Building a Nanobody Against an SCP Domain-Containing Protein, Step by Step

The target is an SCP domain-containing protein from rosids: MHSWHASIAIFILLVSSSHAVITKRPNPYLSTANRFLAPQNAVRASLRIRPLVWDAKLERYAQWYANQRRSDCALKHSNGPYGENIFWGSGSDWTPAQAAVAWVSERKCYDYRSNSCAQGEECGHYTQVVWRNTRRIGCARVTCFGGRGVFMTCNYDPPGNYIGEKPY

The binder is a nanobody, and the starting design is: QVQLQESGGGLVQAGGSLRLSCAASGSIDSINTMGWYRQAPGKQRELVAVIMGGRTKYADSVKGRFTISRDNAKNTVYLQMDSLRPEDTAVYYCNAGSMYEGLKQYWGQGTQVTVSS

Predicted starting complex, target first:
């Protein structure tokens, strides 16, 4: 009975569907940054949008905020000046790539022509990932105290998801 | 579940100033984006200014003349409009949402701004 919630944790099944070809498998020598980045930059490349670039300031912000969540593991936003995608999963084995894939998988519910999301679904993680004008990213992962799960956050600058604007 | 109440519109001479206000009420815990759009007769609604996560964005046509601000305690966004021009004449709509849920948004009923020569 594996459960997880993002601020849009729609897809345990999407993690298992693995649209990341053979390259999704963990590489023990890849940095945590690359594990967060690869699924996000793959979808940006498929749309011919420039890749996100890892940023140490955003990484420090994400780490600080993830540490704040360690005691409750609550799926709460930091309410700072950056775009933000968050993830929670029960257990201890959730990876950065799995969080990124979950966010990207919202693409299937997003209709670009109308700039809308299928009823009852969330698309705001995906639209932030593919926000053309967003340039920099920094992320963090923590294992929460008391077996409360894994919390992950990515911060984006400039932020995306301006009301009424298409992501690209 | 979110209500937006605009005020401050009216008639003003070119070169003058107006301050628009928009107060949000209801289920506002997730609202961290507020802004202003405008629509002139026969034209499409366009962005004027938005404040999102403490950052601001302006249309090029209003930069340097308009200032958006937010009073978080009152859940109210303001648009200070200085050096007004006849082309600023439009209905101004308050808009609110969440940057984290990017496609969910709420609109006010609009307030008329008319700038005479």
């Amino acid at each position: 009975m594996h459960s997880w919630h993002a601020s849009i944790a729609i897809f345990i099944l999407l993690v298992s569907s693995s649209h990341a070809v053979i390259t999704k498998r963990p590489n023990p020598y890849l940095s945590t940054a690359n594990r967060f980045l690869a699924p996000q930059n793959a979808v940006r490349a498929s749309l011919r949008i420039r890749p996100l670039v890892w940023d140490a300031k955003l990484e420090r912000y994400a780490q600080w905020y993830a540490n704040q969540r360690r005691s409750d593991c609550a799926l709460k936003h930091s309410n700072g000046p950056y775009g933000e995608n968050i993830f929670w999963g029960s257990g201890s084995d959730w990876t950065p790539a799995q969080a990124a894939v979950a966010w990207v998988s919202e693409r299937k519910c997003y209709d670009y022509r109308s700039n809308s999301c299928a009823q009852g679904e969330e698309c705001g993680h995906y639209t932030q990932v593919v926000w053309r004008n967003t340039r920099r990213i920094g992320c963090a992962r923590v294992t929460c105290f008391g077996g409360r799960g894994v919390f992950m956050t990515c911060n984006y600058d400039p932020p995306g998801n301006y009301i009424g604007e298409k992501p690209y | 579940q979110v209500q937006l109440q605009e005020s401050g519109g009216g008639l003003v001479q070119a070169g003058g100033s107006l301050r628009l206000s928009c107060a949000a009420s209801g289920s506002i815990d997730s609202i961290n984006t507020m802004g202003w759009y405008r629509q002139a007769p026969g034209k499409q609604r366009e962005l004027v200014a938005v404040i999102m996560g403490g950052r601001t964005k302006y249309a090029d046509s209003v930069k340097g003349r308009f200032t958006i601000s937010r009073d978080n305690a009152k859940n109210t966004v303001y648009l200070q409009m200085d050096s007004l021009r006849p082309e600023d004449t439009a209905v101004y709509y308050c808009n609110a949402g969440s940057m984290y849920e990017g496609l969910k948004q709420y609109w006010g009923q609009g307030t008329q701004v008319t700038v005479s020569s």

Both chains are numbered sequentially as shown. Every structure and every verdict on binding here is a computed prediction of interface quality, and no experiment stands behind any of them.

1. The first step makes three replacements in CDR3 of the starting design: A96V, G97L and E101R. Predicted binding is strongly reduced, so the starting design remains the working design. Before the change, the binder's Ala96 and Gly97 lie lightly against the target's Ile163, and Glu101 sits near the target's Glu122. Arg101 would put a positive charge near that acid, which sounds attractive on paper. However, the model offers no reliable placement for the triple variant, so its new contacts can't be read. A possible reason for the loss is the added bulk at 96 and 97, but the three replacements can't be separated.

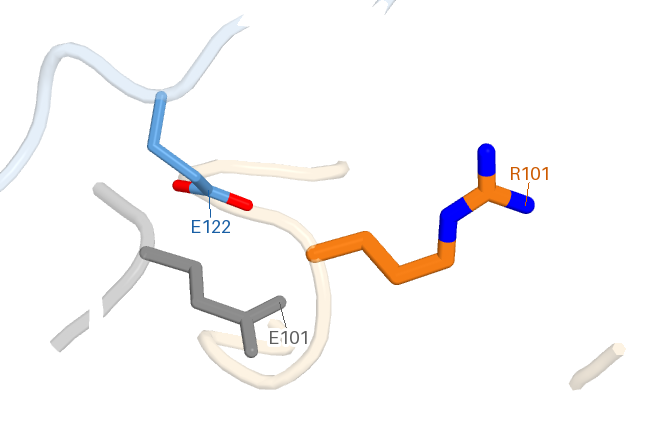
E101R near the target's Glu122, with the old side chain gray, the new one orange and the target blue; the variant is laid onto the earlier design's pose. These views use one predicted model apiece and draw its polar contacts as dashes; a bond that most other predictions lack is treated as absent in the text.

2. The next step pairs T33S in CDR1 with G53N in CDR2. Predicted binding is improved, and both replacements are carried forward. Thr33 rests against the target's Ile163, and the smaller Ser33 touches it only lightly. Gly53 has slight contact with the target's Gly80 and Pro81, whereas Asn53 sits firmly against Asn79. The binder's Tyr37 also gains contact with the target's Gly164. The likely reason is that Asn offers a polar side chain to a polar loop where Gly has none, though the pair is only tested together.

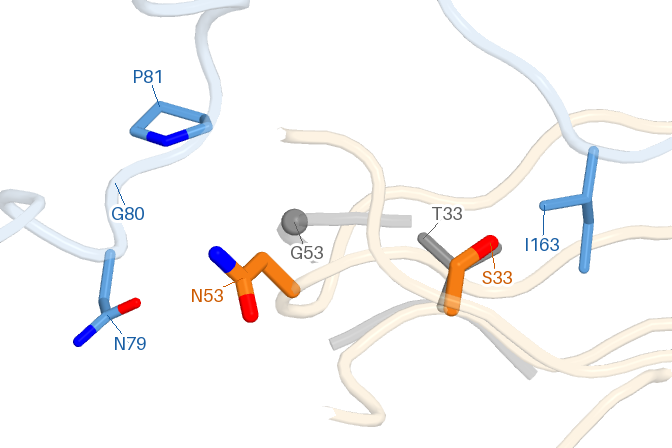
G53N and T33S, with the target's Asn79, Gly80, Pro81 and Ile163.

3. Now M52I in CDR2 is combined with Y100H in CDR3. Computed binding goes down by a large margin, and the working design stays as it is. Met52 covers the target's Pro159 and Tyr162. Tyr100 lies against His77 and Glu84 of the target, and its side chain hydrogen-bonds to the backbone of Asn79. No dependable pose comes back for the variant, so the fate of these contacts is unknown. His is a smaller ring than Tyr and may fill the site less well, but Ile52 could equally share the blame.

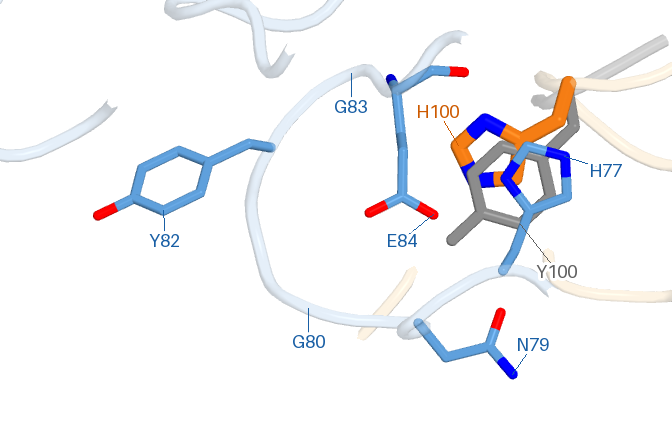
Y100H, with the target's His77, Asn79, Gly80, Tyr82, Gly83 and Glu84.

4. This step returns position 53 to glycine with N53G and adds E101G in CDR3. Predicted binding is strongly reduced, and neither replacement is kept. Without the Asn53 side chain, only light contact with the target's Asn79, Gly80 and Pro81 remains. Glu101 has its negative charge close to that of the target's Glu122. Gly101 removes this and even gains a backbone-to-backbone hydrogen bond with Gly124. Elsewhere, Tyr37 loses Gly164, Met52 loses Tyr162 and Leu103 loses Tyr110. The lost Asn53 contact probably contributes, and relieving the like charges is evidently not enough to rescue the pair.

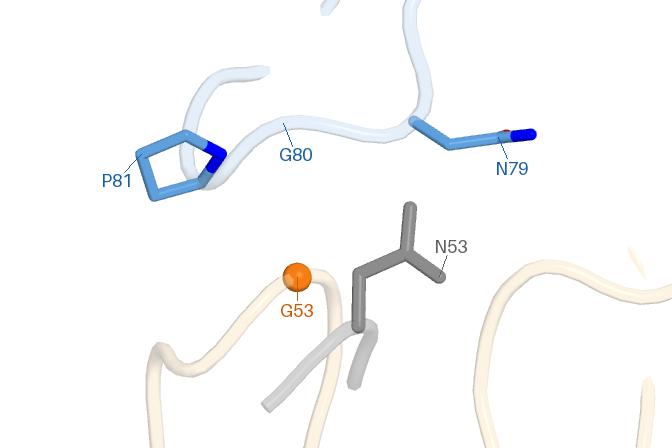
N53G, with the target's Asn79, Gly80 and Pro81.

5. Three CDR3 replacements come next: Y100T, E101Y and Q105E. The result is a large drop in predicted binding, and the working design is unchanged. Tyr100 holds the same contacts with His77, Glu84 and the Asn79 backbone as before, while Gln105 lies on the target's Ile163 and hydrogen-bonds to the backbone of Gly164. The variant has no trustworthy pose to compare. Thr has no aromatic ring to cover His77, which is a plausible reason, but the other two replacements are not excluded.

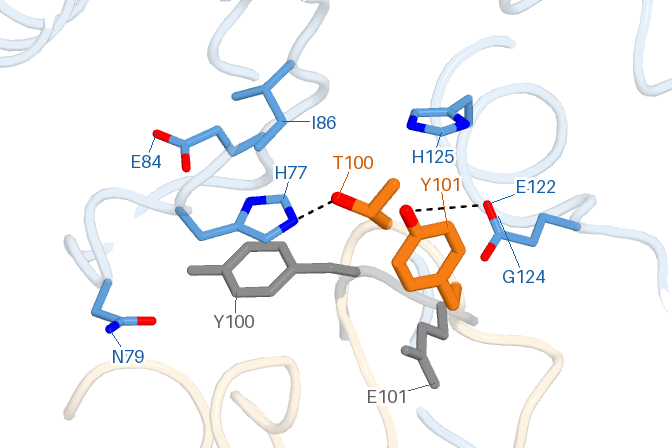
Y100T and E101Y, with the target's His77, Asn79, Glu84, Ile86, Glu122, Gly124 and His125.

6. Here Y100Q is made alone. Computed binding goes down, again by a large margin, so Tyr100 stays. This time the variant can be read: Gln100 still reaches the target's His77 but loses Glu84 and the hydrogen bond to the backbone of Asn79. The binder's Met99 gains Asn161, while Met52 gives up Tyr162. Because nothing else is replaced, the loss belongs to position 100. The inference is that a polar side chain without an aromatic ring is a poor substitute here.

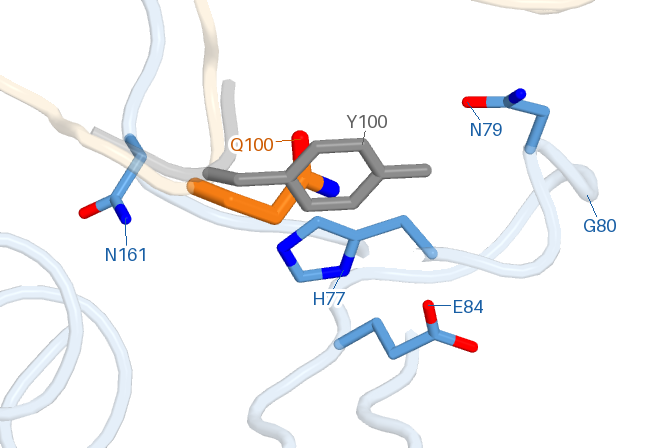
Y100Q, with the target's His77, Asn79, Gly80, Glu84 and Asn161.

7. M52V now joins N53G and E101G. Predicted binding is strongly reduced, and all three are dropped. Met52 spans the target's Pro159 and Tyr162, but Val52 holds no lasting contact with the target. Gly53 again leaves only slight contact around Asn79, and Gly101 lies lightly by Gly124. Met99 picks up Pro159, yet Leu103 loses Asn115 and Cys117, and Tyr37 loses Gly164. Val is shorter than Met and probably can't reach as far. Since N53G with E101G already fares badly, the share due to M52V remains open.

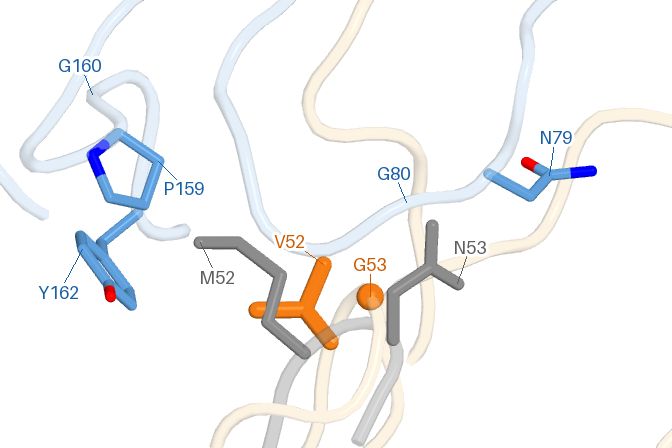
M52V and N53G, with the target's Asn79, Gly80, Pro159, Gly160 and Tyr162.

8. A single CDR3 replacement follows: S98N. Predicted binding is improved, and Asn98 joins the working design. Neither Ser98 nor Asn98 has a lasting contact with the target, so the contacts don't explain the gain. An effect within the binder's own loop is possible, but nothing here shows it.

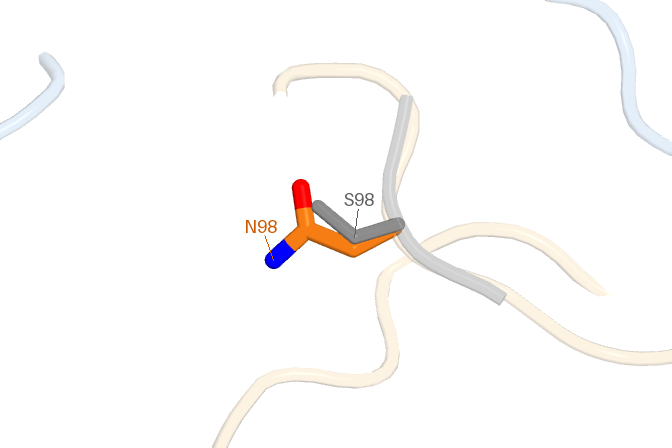
S98N; no target residue is close enough to be drawn.

9. Two CDR2 residues become greasy in this step, through N53L and R55I. Predicted binding is reduced, plainly but not drastically, and the working design keeps Asn53 and Arg55. In that design, the Asn53 side chain hydrogen-bonds to the backbone of the target's Gly80. Arg55 does the same with the backbone of Pro81, forms a salt bridge with Asp157 and rests on Pro159. Leu53 lies against Asn79 and Ile55 against Pro81, but neither can replace those polar links. That is the likely cost, shared in unknown proportion between the two.

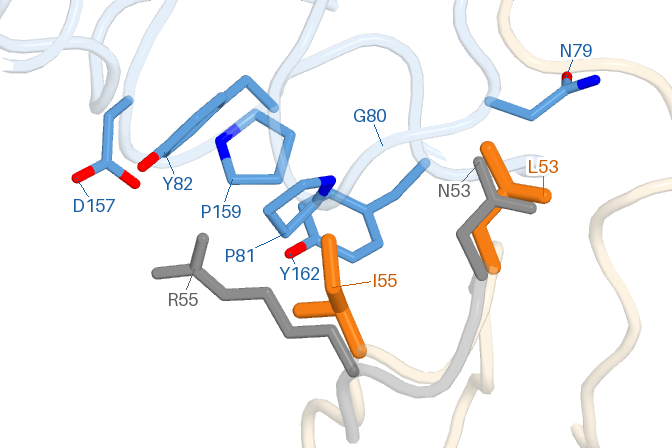
R55I and N53L, with the target's Asn79, Gly80, Pro81, Tyr82, Asp157, Pro159 and Tyr162.

10. V50F in CDR2 and G102Q in CDR3 are tried together. Computed binding goes down sharply, and neither is retained. The contacts alone would suggest otherwise: Val50 touches the target's Tyr162, while Phe50 touches both Tyr162 and Ile163. Gly102 sits lightly near Gly124, Thr127 and Asn161, and Gln102 makes fuller contact with Asn161. The contacts therefore don't account for the loss. Larger side chains may disturb the fit at these spots, but this remains a guess.

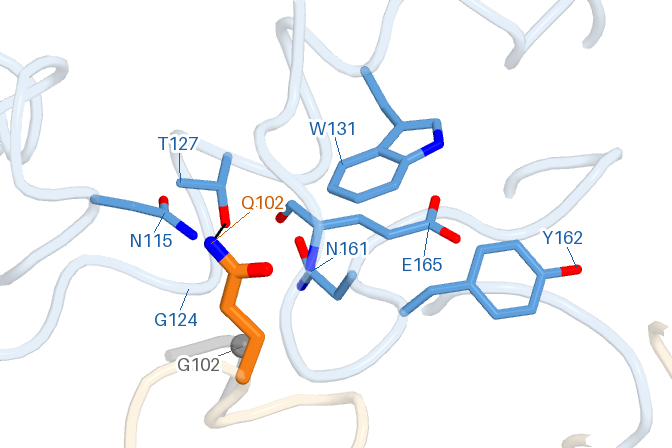
G102Q, with the target's Asn115, Gly124, Thr127, Trp131, Asn161, Tyr162 and Glu165.

11. In this step, Y100D and E101Y swap the order of an aromatic and an acidic residue in CDR3. Predicted binding is strongly reduced, and the working design stands. Asp100 keeps contact with the target's His77 but loses Glu84 and the hydrogen bond to the Asn79 backbone. Tyr101 now also lies on His77, and Met99 gains Asn161 and Tyr162, while Met52 loses Tyr162. An acid at 100 probably suits the neighborhood of Glu84 badly, since like charges repel. A Tyr one position along doesn't make up for the loss.

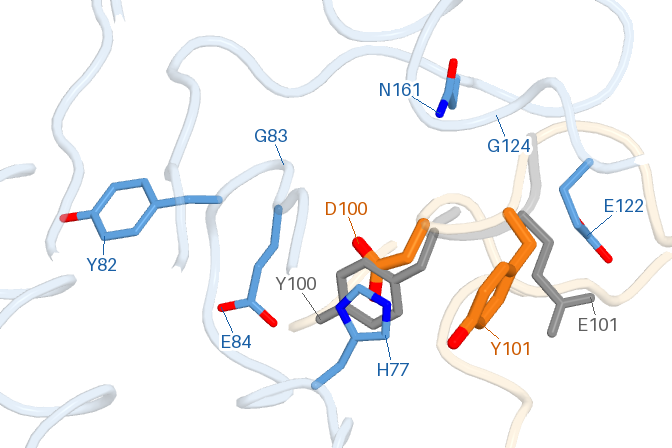
Y100D and E101Y, with the target's His77, Tyr82, Gly83, Glu84, Glu122, Gly124 and Asn161.

12. R55K in CDR2 is combined with Y100A and L103I in CDR3. There is a large fall in predicted binding, and nothing is carried forward. The whole pose shifts. Lys55 keeps the salt bridge with the target's Asp157 and touches Pro81, but loses Pro159 and the backbone hydrogen bond. Ala100 still meets His77 and Glu84, without the bond to Asn79. Leu103 had been nestled among Tyr110, Asn115, Ser116 and Cys117; Ile103 instead lies lightly by Glu121 and Glu122. Losing that greasy anchor may matter most, but the three replacements can't be told apart.

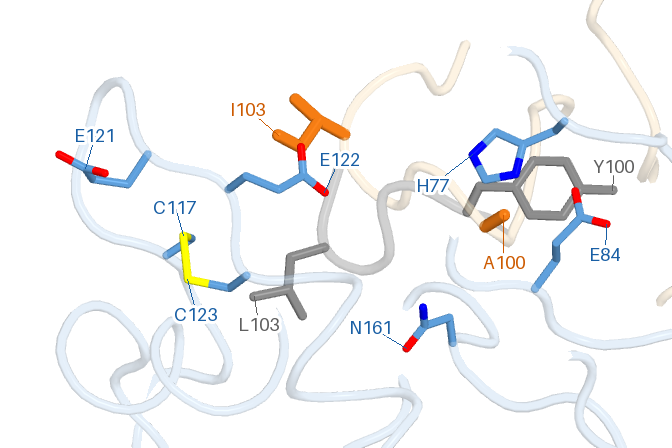
Y100A and L103I, with the target's His77, Glu84, Cys117, Glu121, Glu122, Cys123 and Asn161.

13. Y100F, made alone, removes just the hydroxyl from Tyr100. Predicted binding is reduced, though less severely than with Y100Q, and Tyr100 stays. Phe100 still covers the target's His77 and Glu84, so the aromatic contact survives. What disappears is the hydrogen bond to the backbone of Asn79, which Phe can't make. This suggests that the hydroxyl matters in its own right.

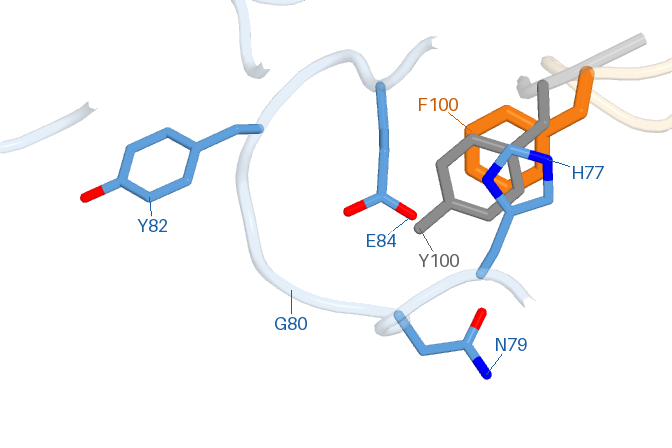
Y100F, with the target's His77, Asn79, Gly80, Tyr82 and Glu84.

14. M34E in CDR1 goes with Q105D in CDR3. Predicted binding is essentially unchanged, so the working design is left as it was. Both Met34 and Glu34 have only light contact with the target's Ile163. Asp105 keeps the hydrogen bond to the backbone of Gly164 and also lies against Ile163. Glu101 gains a backbone-to-backbone hydrogen bond with Gly124. With the main contacts preserved, little change is unsurprising, although two small opposing effects could also cancel.

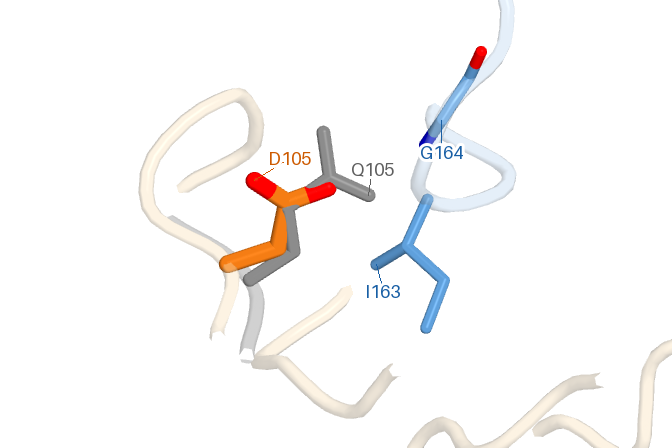
Q105D, with the target's Ile163 and Gly164.

15. CDR3 takes three larger residues at once: G97P, G102M and L103F. Computed binding goes down by a large margin, and all three are set aside. Gly97 and Gly102 touch the target only lightly, while Leu103 is buried against Tyr110, Asn115, Ser116 and Cys117. The variant has no pose firm enough to interpret. Added bulk is a reasonable suspect, but which residue does the harm is unknown.

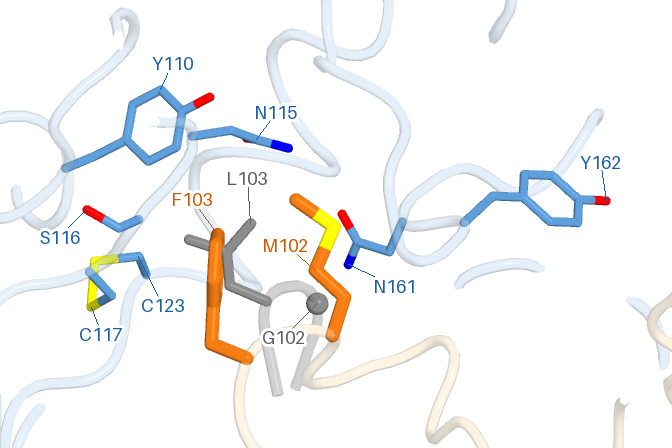
L103F and G102M, with the target's Tyr110, Asn115, Ser116, Cys117, Cys123, Asn161 and Tyr162.

16. The step here is R55Y and K57N in CDR2 with K104I in CDR3. Predicted binding is improved, and all three enter the working design. Arg55 gives up its salt bridge with the target's Asp157 and its bond to the Pro81 backbone. In exchange, Tyr55 lies against Pro81, Pro159 and Tyr162 and hydrogen-bonds to Tyr162. Lys57 loses its salt bridge with Glu165, and Asn57 hydrogen-bonds to Tyr162. Ile104 adds light contact with Ile163. Nearby, Tyr37 gains a hydrogen bond to Glu165, and Leu47 reaches Tyr162. An aromatic residue that can also hydrogen-bond seems well matched to this surface of prolines and Tyr162, though the gain belongs to the three together.

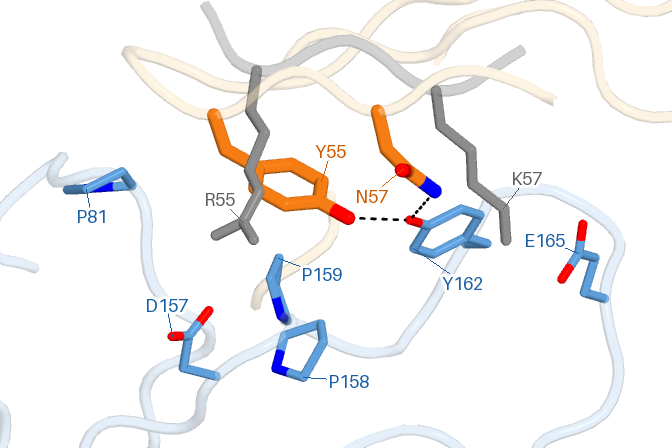
R55Y and K57N, with the target's Pro81, Asp157, Pro158, Pro159, Tyr162 and Glu165.

That is the last step, and the working design is now the overall best. It carries T33S, G53N, R55Y, K57N, S98N and K104I, and its predicted binding is far better than that of the starting design: QVQLQESGGGLVQAGGSLRLSCAASGSIDSINSMGWYRQAPGKQRELVAVIMNGYTNYADSVKGRFTISRDNAKNTVYLQMDSLRPEDTAVYYCNAGNMYEGLIQYWGQGTQVTVSS

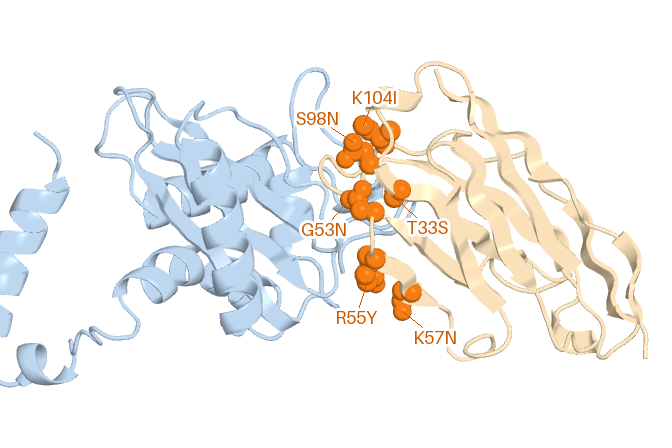
The whole final complex, with the target pale blue, the binder pale orange and the side chains that differ from the start shown as orange spheres.

What does this target want from a binder? The clearest answer is at position 100, where the predictions favor Tyr. Its ring covers His77 and Glu84, and its hydroxyl reaches the backbone of Asn79. Gln and Phe each reduce predicted binding on their own, and His, Thr, Asp and Ala all appear in losing combinations.

CDR2 faces a loop and a patch of prolines and tyrosine. Asn is favored at 53, beside Asn79 and Gly80, over Gly or Leu, although each comparison involves other replacements. At 55, Tyr does well alongside Asn57 and Ile104, whereas Ile and Lys occur only in losing groups. Met52 and Val50 look worth keeping, with the same caution.

In CDR3, Leu103 fills a pocket around Tyr110 and Cys117, and both Ile and Phe there accompany large losses. Small residues are the safer choice at 96, 97 and 102. Glu101 sits close to Glu122, yet no replacement tried there helps, so like charges alone are a weak reason to change it. Position 105 seems to tolerate Asp, at least alongside M34E. Asn98 helps for reasons the contacts don't reveal.

Overall, the predictions favor an aromatic residue with a hydroxyl at 100, polar reach at 53 and a snug greasy anchor at 103. They advise against trading the hydrogen bonds at 100 for grease or charge, and against crowding the glycines of CDR3.